Designing a minibinder against an Enterococcus SseB domain protein

An aspartate in a loop marks this site on an Enterococcus SseB N-terminal domain-containing protein, sharing the surface with tyrosines, a leucine and a valine. The binder is a helical protein of 88 residues. Structures are computed, and the effect of each sequence change is inferred from the modelled interface rather than measured.

Target sequence, possibly one domain of the protein: MDFQEIKKELTENNPHSFLETVFENEQDENSPIIFSHTLEEQFEQAIQYLASDDTISLDDLSNWKESGFLVVAQTIDGDYIAGTNEQTFVIPVSLYKADIESYQLKLPDFFIAYTNKTIISSILPKEP

Starting binder: SRELEEAKERVEELFSIFREYLKGVKHAEIYLQPLDIFEKSMREAESKERAIEVLEKVMKFIEKHRDALGEGGDEVIEELEKIVKELQ

Predicted structure:
């Protein structure tokens, strides 16, 4: 998948528009990153059922949604990639807040950086 | 490699046992979905290094949710540690 081309095709640079544009392009079946429209319900359910003082809360999610938060992908290891209007988050499947990785990159720029191997992450698959 | 294929078979058996244990855990389905993902990733691993990476993620997930998963989770971690040692 060519994320530079996806970035050029965007009419708006927000998570929803990014995800819609991704699905207008041919998917790479060998990618360790699996994009999906249907991760939000799964993510909310996980927040509720895995809840502890150390994990993401429904209040955290509500606050993020005010900034355009959307979970756009899940890795082959089950970890989540989400964006807001300004940031990208890599969220471990455990939902532990201390392990969330934040990047000051909008989703298109994050994925460009990931495919160029300039992202340092302890969560993401090592080979893009 | 032979060690990698043996590890995959042991993980498959271990996860089958753990799924039966999870039937008694509250909200079992939320643990079963990550477990399905981990099993697929382990099956598709093409190197010992990748397999070890997957197994360490499984152990970390179970450890982070130890209170909910109980002694069955501790037993799975113990067996996974043995498998990781054999891959190293």
């Amino acid at each position: 998948m060519d994320f530079q081309e996806i970035k050029k095709e965007l009419t708006e640079n927000n998570p929803h528009s990014f995800l819609e544009t991704v699905f207008e392009n041919e998917q790479d079946e060998n990618s360790p990153i699996i994009f999906s429209h249907t991760l939000e319900e799964q993510f909310e359910q996980a927040i509720q059922y895995l809840a502890s003082d150390d994990t993401i809360s429904l209040d955290d999610l509500s606050n993020w949604k005010e900034s355009g938060f959307l979970v756009v992908a899940q890795t082959i290891d089950g970890d989540y990639i989400a964006g807001t209007n300004e940031q990208t988050f890599v969220i471990p499947v455990s939902l532990y807040k201390a392990d969330i990785e934040s990047y000051q990159l909008k989703l298109p720029d994050f994925f460009i950086a990931y495919t160029n191997k300039t992202i340092i992450s302890s969560i993401l698959p090592k080979e893009p | 490699s032979r060690e990698l294929e043996e590890a995959k078979e042991r993980v498959e058996e271990l996860f089958s046992i753990f799924r039966e244990y999870l039937k008694g855990v509250k909200h079992a389905e939320i643990y079963l979905q990550p477990l399905d993902i981990f099993e697929k990733s382990m099956r598709e691993a093409e190197s010992k290094e990748r397999a070890i990476e997957v197994l360490e993620k499984v152990m970390k997930f179970i450890e982070k949710h130890r209170d909910a998963l109980g002694e069955g989770g501790d037993e799975v971690i113990e067996e996974l540690e043995k498998i990781v040692k054999e891959l190293q």

The binder's second and third helices face the site, and that aspartate is the target's D77. Each step mutates the reference, meaning the best binder so far, initially the starting one.

Step 1 is P34K/H65L. P34, in helix 2, rests on target V93, while H65, in helix 3, touches target L50 and S94 and hydrogen-bonds to the S94 backbone. Is this variant expected to improve on the reference?

Prediction: No, it is a large step backward. The model finds no reliable placement for the binder, so neither mutation can be singled out. The reference stands.

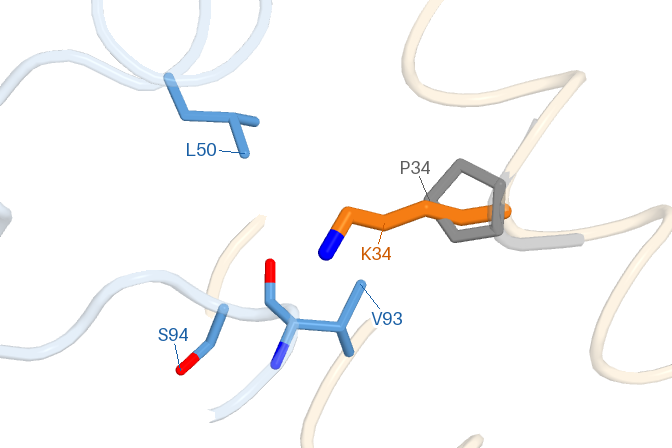
P34K laid onto the reference pose near target L50, V93 and S94, with old side chains gray, new ones orange and target residues blue. In every panel, a dashed line is a polar contact in that particular model; the text follows the consensus of the predictions, so the two can differ.

Step 2 is E6K/K64A. E6, in helix 1, makes no lasting target contact. K64, in helix 3, lies against target S94 and Y96, with a backbone hydrogen bond to Y96 and a salt bridge to D99. Does the pair raise, lower or preserve predicted binding?

Prediction: It raises it, and becomes the reference. A64 still touches S94 and Y96 but gives up both polar links. Binder F38 now meets target V93, S41 bonds to D77, and H65 bonds to the L50 backbone. A smaller side chain may let the helices settle closer, though E6K could also contribute.

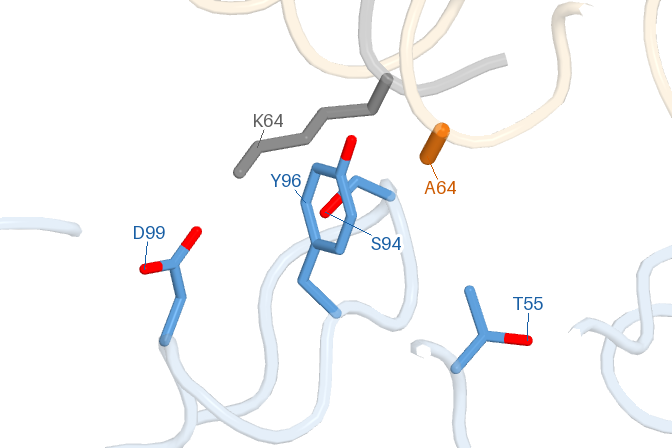
K64A with target T55, S94, Y96 and D99.

Step 3 is I30L/V54Y/F61W. I30, in helix 2, lies along target Q45, Y49 and L50. In helix 3, V54 grazes target D77 and F61 touches V93. Would these mutations be expected to raise or lower binding?

Prediction: Neither, most likely, so the reference stays. L30 and W61 keep the same partners, and Y54 hydrogen-bonds to the D77 backbone. Binder K57 loses its salt bridge to D77, however, so gains and losses may cancel.

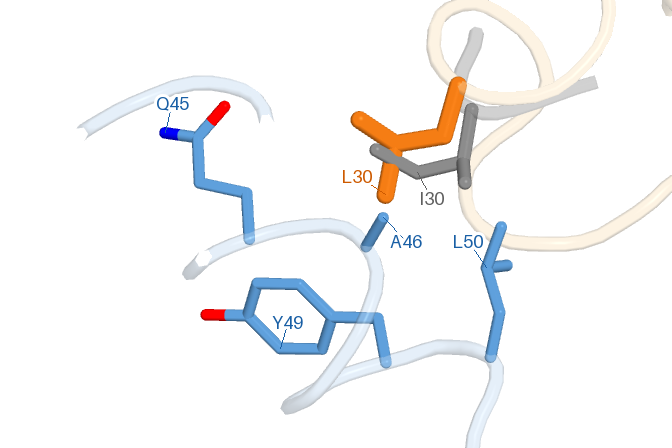
I30L with target Q45, A46, Y49 and L50.

Step 4 is Y31F/P34K, both in helix 2. Y31 touches target L50, and P34 touches V93. Does predicted binding get worse or better?

Prediction: Better, most likely, and both mutations carry forward. F31 keeps L50, a nonpolar partner with no need for a hydroxyl. K34 still rests on V93 and adds a hydrogen bond to target Y80, a plausible source of the gain. Despite step 1, lysine can evidently fit here.

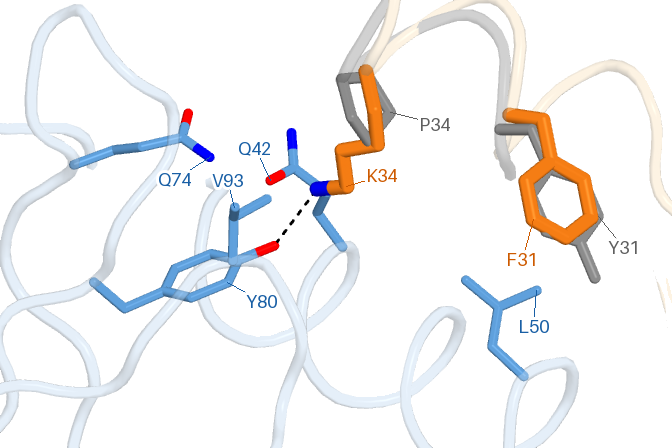
P34K and Y31F with target Q42, L50, Q74, Y80 and V93.

Step 5 is A64F/H65V. A64 sits against target S94 and Y96, while H65 touches L50 and bonds to its backbone. Can the pair be regarded as beneficial for modelled binding?

Prediction: No, it is strongly detrimental, and is dropped. No dependable pose emerges. Phenylalanine may be too bulky for position 64, and valine suits helices poorly, but their effects cannot be separated.

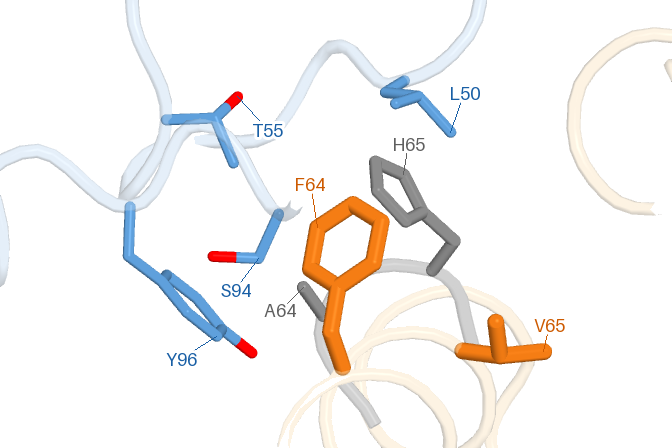
A64F and H65V with target L50, T55, S94 and Y96.

Step 6 is K57G/E63D, both in helix 3. K57 forms salt bridges with target D77 and D79 and hydrogen-bonds to the I123 backbone. E63 only brushes target Y96. Is this a predicted improvement?

Prediction: No, it is a major setback, and the reference stands. The model cannot place the binder with confidence. Glycine removes the positive charge serving the target's acidic loop and may loosen the helix, although E63D could share the blame.

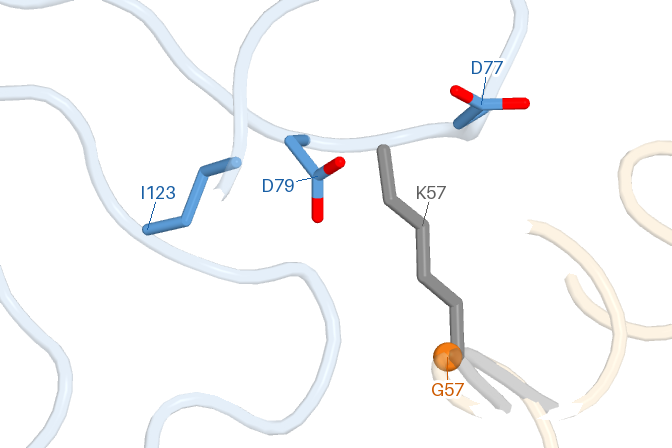
K57G with target D77, D79 and I123.

Step 7 is H27V/H65M. H27, in the loop before helix 2, rests on target Y49, and H65 still touches and bonds to L50. Is expected binding raised, lowered or preserved?

Prediction: Preserved, and the reference is unchanged. V27 only skims Y49, while M65 reaches Y49 and L50. Binder A28 also meets Y49, but I30 and F31 leave L50. The packing seems merely redistributed, and the histidine's hydrogen bond looks dispensable.

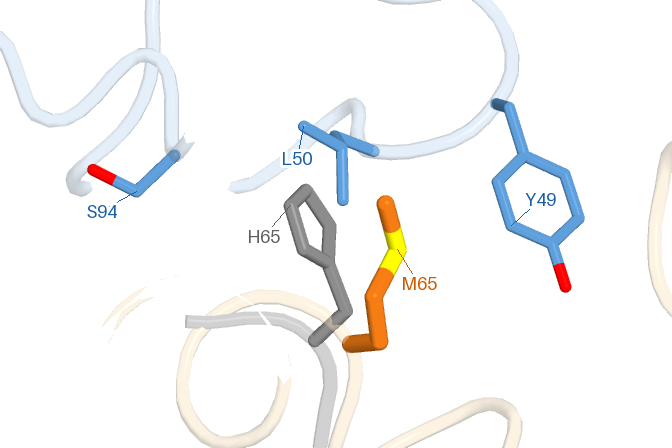
H65M with target Y49, L50 and S94.

Step 8 is R50K/E63R. Binder R50, in helix 3, forms a salt bridge with target D77, and E63 lightly touches Y96. Should binding be expected to rise or fall?

Prediction: It most likely falls a long way, so neither mutation is kept. K50 retains the salt bridge and R63 still brushes Y96. Binder I37 loses target G78, and S41 loses its bond to the I76 backbone. These modest changes do not fully explain so large a drop.

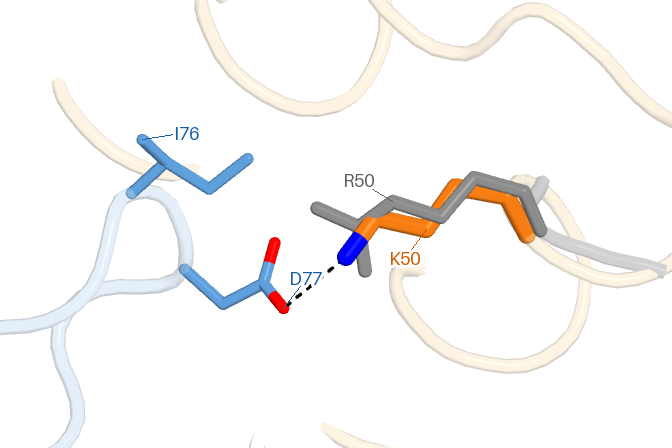
R50K with target I76 and D77.

Step 9 is H27I/F31L/F61Y. H27 touches target Y49, F31 touches L50, and F61 spans L50 and V93. Is the variant predicted to bind worse or better?

Prediction: Worse, most likely, and it is set aside. I27 keeps Y49 and Y61 keeps V93, but L31 has no lasting contact. Binder positions 30, 31 and 61 all lose target L50, and H65 loses its bond there. Uncovering this leucine may be the cost.

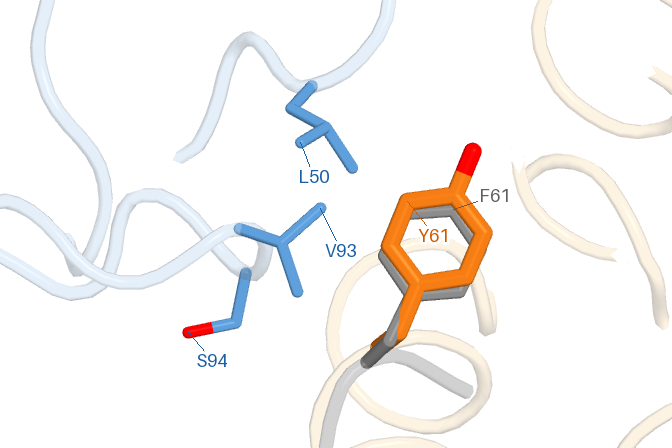
F61Y with target L50, V93 and S94.

Step 10 is G24K/R43K/H65L. G24 in helix 1 and R43 in helix 2 have no stable target contacts, while H65 touches L50 and bonds to its backbone. Does the set benefit modelled binding?

Prediction: Yes, it is beneficial, and becomes the reference. Neither lysine engages the target, and L65 packs against L50 without the hydrogen bond. Binder F31 gains target Y49, E63 gains a backbone hydrogen bond to Y96, and D67 nears the like-charged D54. Leucine against leucine is a natural fit, though the lysines may help indirectly. Both mutations from step 1 now sit in the reference, so context matters.

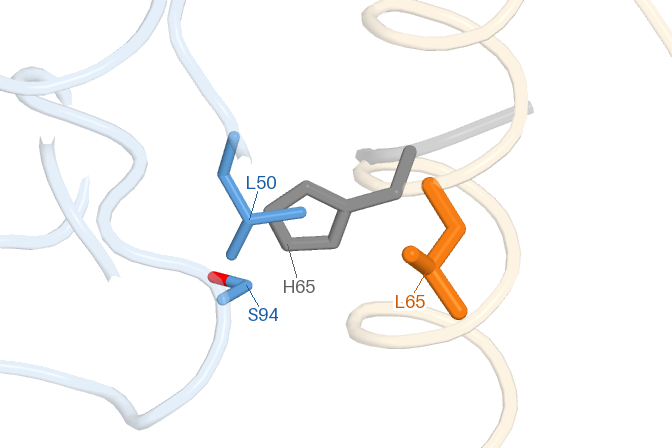
H65L with target L50 and S94.

Step 11 is I30V/R50Q/K57P. I30 touches target Q45, A46 and Y49. Binder R50 pairs with target D77, and K57 engages D77, D79 and I123. Is an improvement expected?

Prediction: No, it is a long step backward, and is discarded. No trustworthy pose is found. Losing both positive charges at the acidic loop while putting proline into helix 3 is a plausible cause.

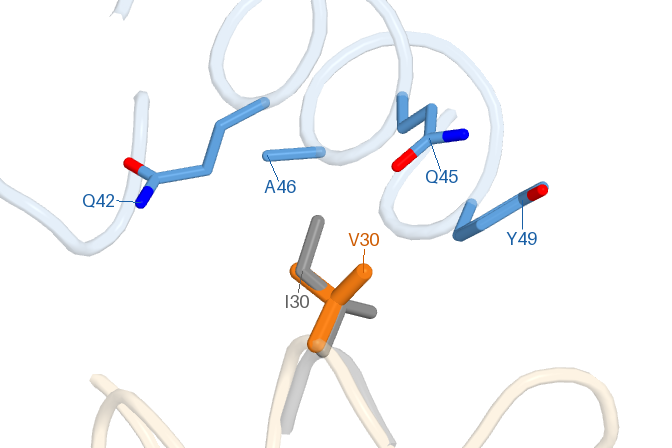
I30V laid onto the reference pose near target Q42, Q45, A46 and Y49.

Step 12 is I37S/K60R/E63K. I37, in helix 2, covers target D77 and G78. K60, in helix 3, touches target Y96 and pairs with D99, and E63 has its backbone bond to Y96. Does this raise, lower or preserve computed binding?

Prediction: It preserves it, leaving the reference in place. S37 only grazes target I76, R60 keeps its partners and adds S94, and K63 keeps the backbone bond. Either I37 contributes little or the other changes compensate.

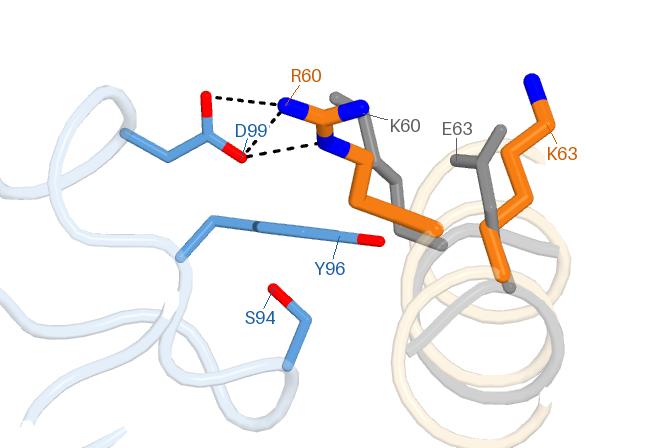
K60R and E63K with target S94, Y96 and D99.

Step 13 is E63D/A68G, both in helix 3. E63 makes its backbone bond with target Y96, and A68 touches L50. Would predicted binding go up or down?

Prediction: Down, most likely, so the reference holds. D63 adds a further hydrogen bond to Y96, but binder K60 and D67 lose their contacts with that tyrosine, and G68 leaves L50. Both new residues favor helices less, which may unsettle this end of the interface.

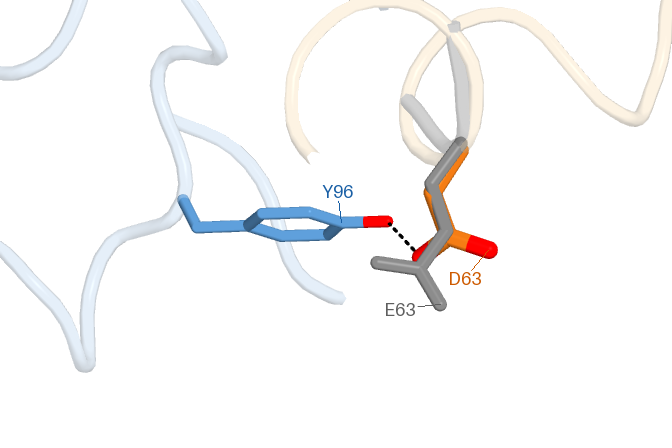
E63D with target Y96.

Step 14 is R50P/D67K. Binder R50 pairs with target D77. D67, in helix 3, hydrogen-bonds to target Y96 and lies near the like-charged D54. Does modelled binding get worse or better?

Prediction: Worse, most likely, and the pair is dropped. K67 turns a repulsion into a salt bridge with D54, but P50 loses the target, and binder positions 60, 63 and 67 lose Y96. The new bridge apparently cannot offset these losses and a proline in the helix.

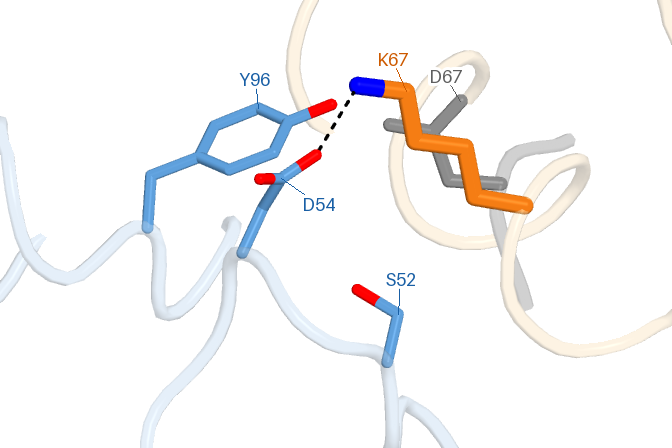
D67K with target S52, D54 and Y96.

Step 15 is F38K/E63L. F38, in helix 2, rests on target V93, and E63 has its backbone bond to Y96. Can the pair be expected to help engage the target?

Prediction: No, it is very detrimental, and is not kept. The binder has no reliable pose. A charge replacing the ring beside nonpolar V93 may be costly, though E63L is not tested alone.

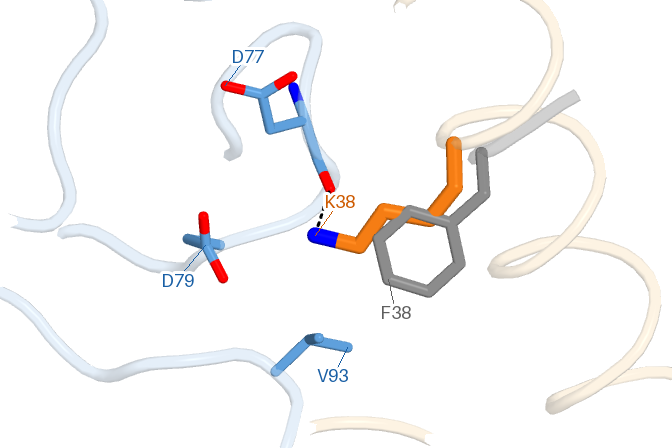
F38K with target D77, D79 and V93.

Step 16 is H27L/I30Y/F38K. H27 touches target Y49, I30 lies along Q45, A46 and Y49, and F38 touches V93. Is this variant predicted to beat the reference?

Prediction: No, it is a step backward, and the reference stays. The binder shifts, with L27 and Y30 on target Y49 and L50, Y30 bonding to the V93 backbone and K38 to the D77 backbone. Binder F31 loses Y49 and L50, and K34 loses Y80. The new hydrogen bonds seem not to repay the displaced contacts.

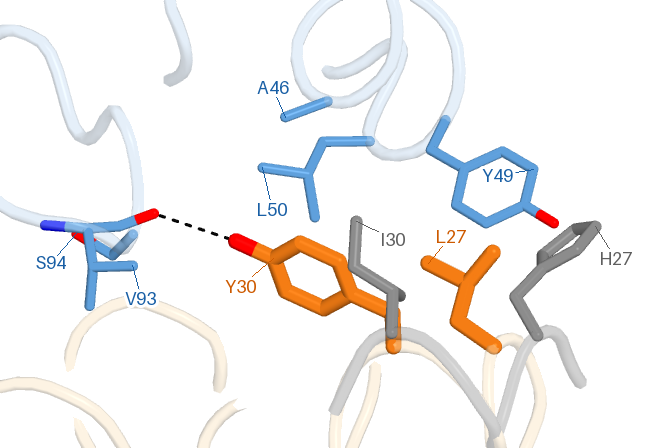
I30Y and H27L with target A46, Y49, L50, V93 and S94, the old binder laid onto the new pose.

Step 17 is I17V/M42I/A68P. I17 in helix 1 and M42 in helix 2 make no lasting target contact, while A68 touches L50. Is expected binding raised, lowered or preserved?

Prediction: Lowered, and the set is dropped. None of the new residues engages the target, and binder E63 and D67 lose their bonds to Y96. Proline may distort helix 3, though the other mutations could disturb the fold.

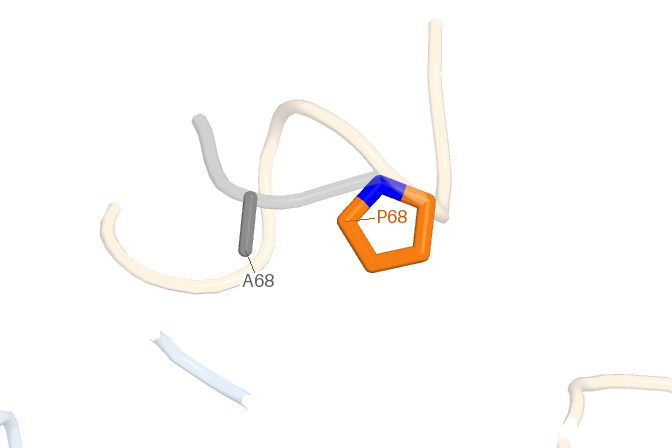
A68P, the old binder laid onto the new pose, with no target residue near enough to draw.

The best design overall comes from step 10 and carries E6K/G24K/Y31F/P34K/R43K/K64A/H65L. Its modelled interface is confident, and it is predicted to bind far better than the start.

Final binder: SRELEKAKERVEELFSIFREYLKKVKHAEIFLQKLDIFEKSMKEAESKERAIEVLEKVMKFIEALRDALGEGGDEVIEELEKIVKELQ

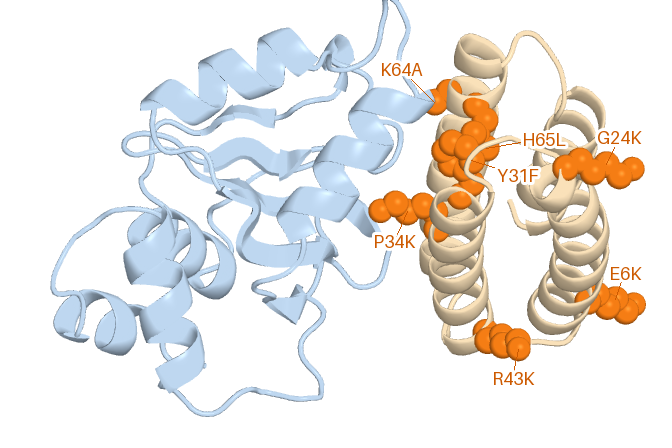
The final complex, with the target pale blue, the binder pale orange and side chains that differ from the start as orange spheres.

Because mutations come in groups, the lessons for single positions are inferences. At the target's acidic D77 and D79, the predictions favor binder R50 and K57, supported by hydrogen bonds from S41. Every variant replacing either basic residue fares worse, even one that keeps the charge.

Over target Y49, L50 and V93, they favor nonpolar side chains: isoleucine or leucine at binder position 30, phenylalanine at 31 and 38, an aromatic ring at 61, leucine at 65 and alanine at 68. Lysine at 34 suits the spot between target V93 and Y80. Beside target S94 and Y96, they favor a small residue at 64, with lysine or arginine at 60 to meet D99.

The predictions argue against proline or glycine in helix 3, bulk at 64, lysine at 38, and trading established packing for an extra polar contact.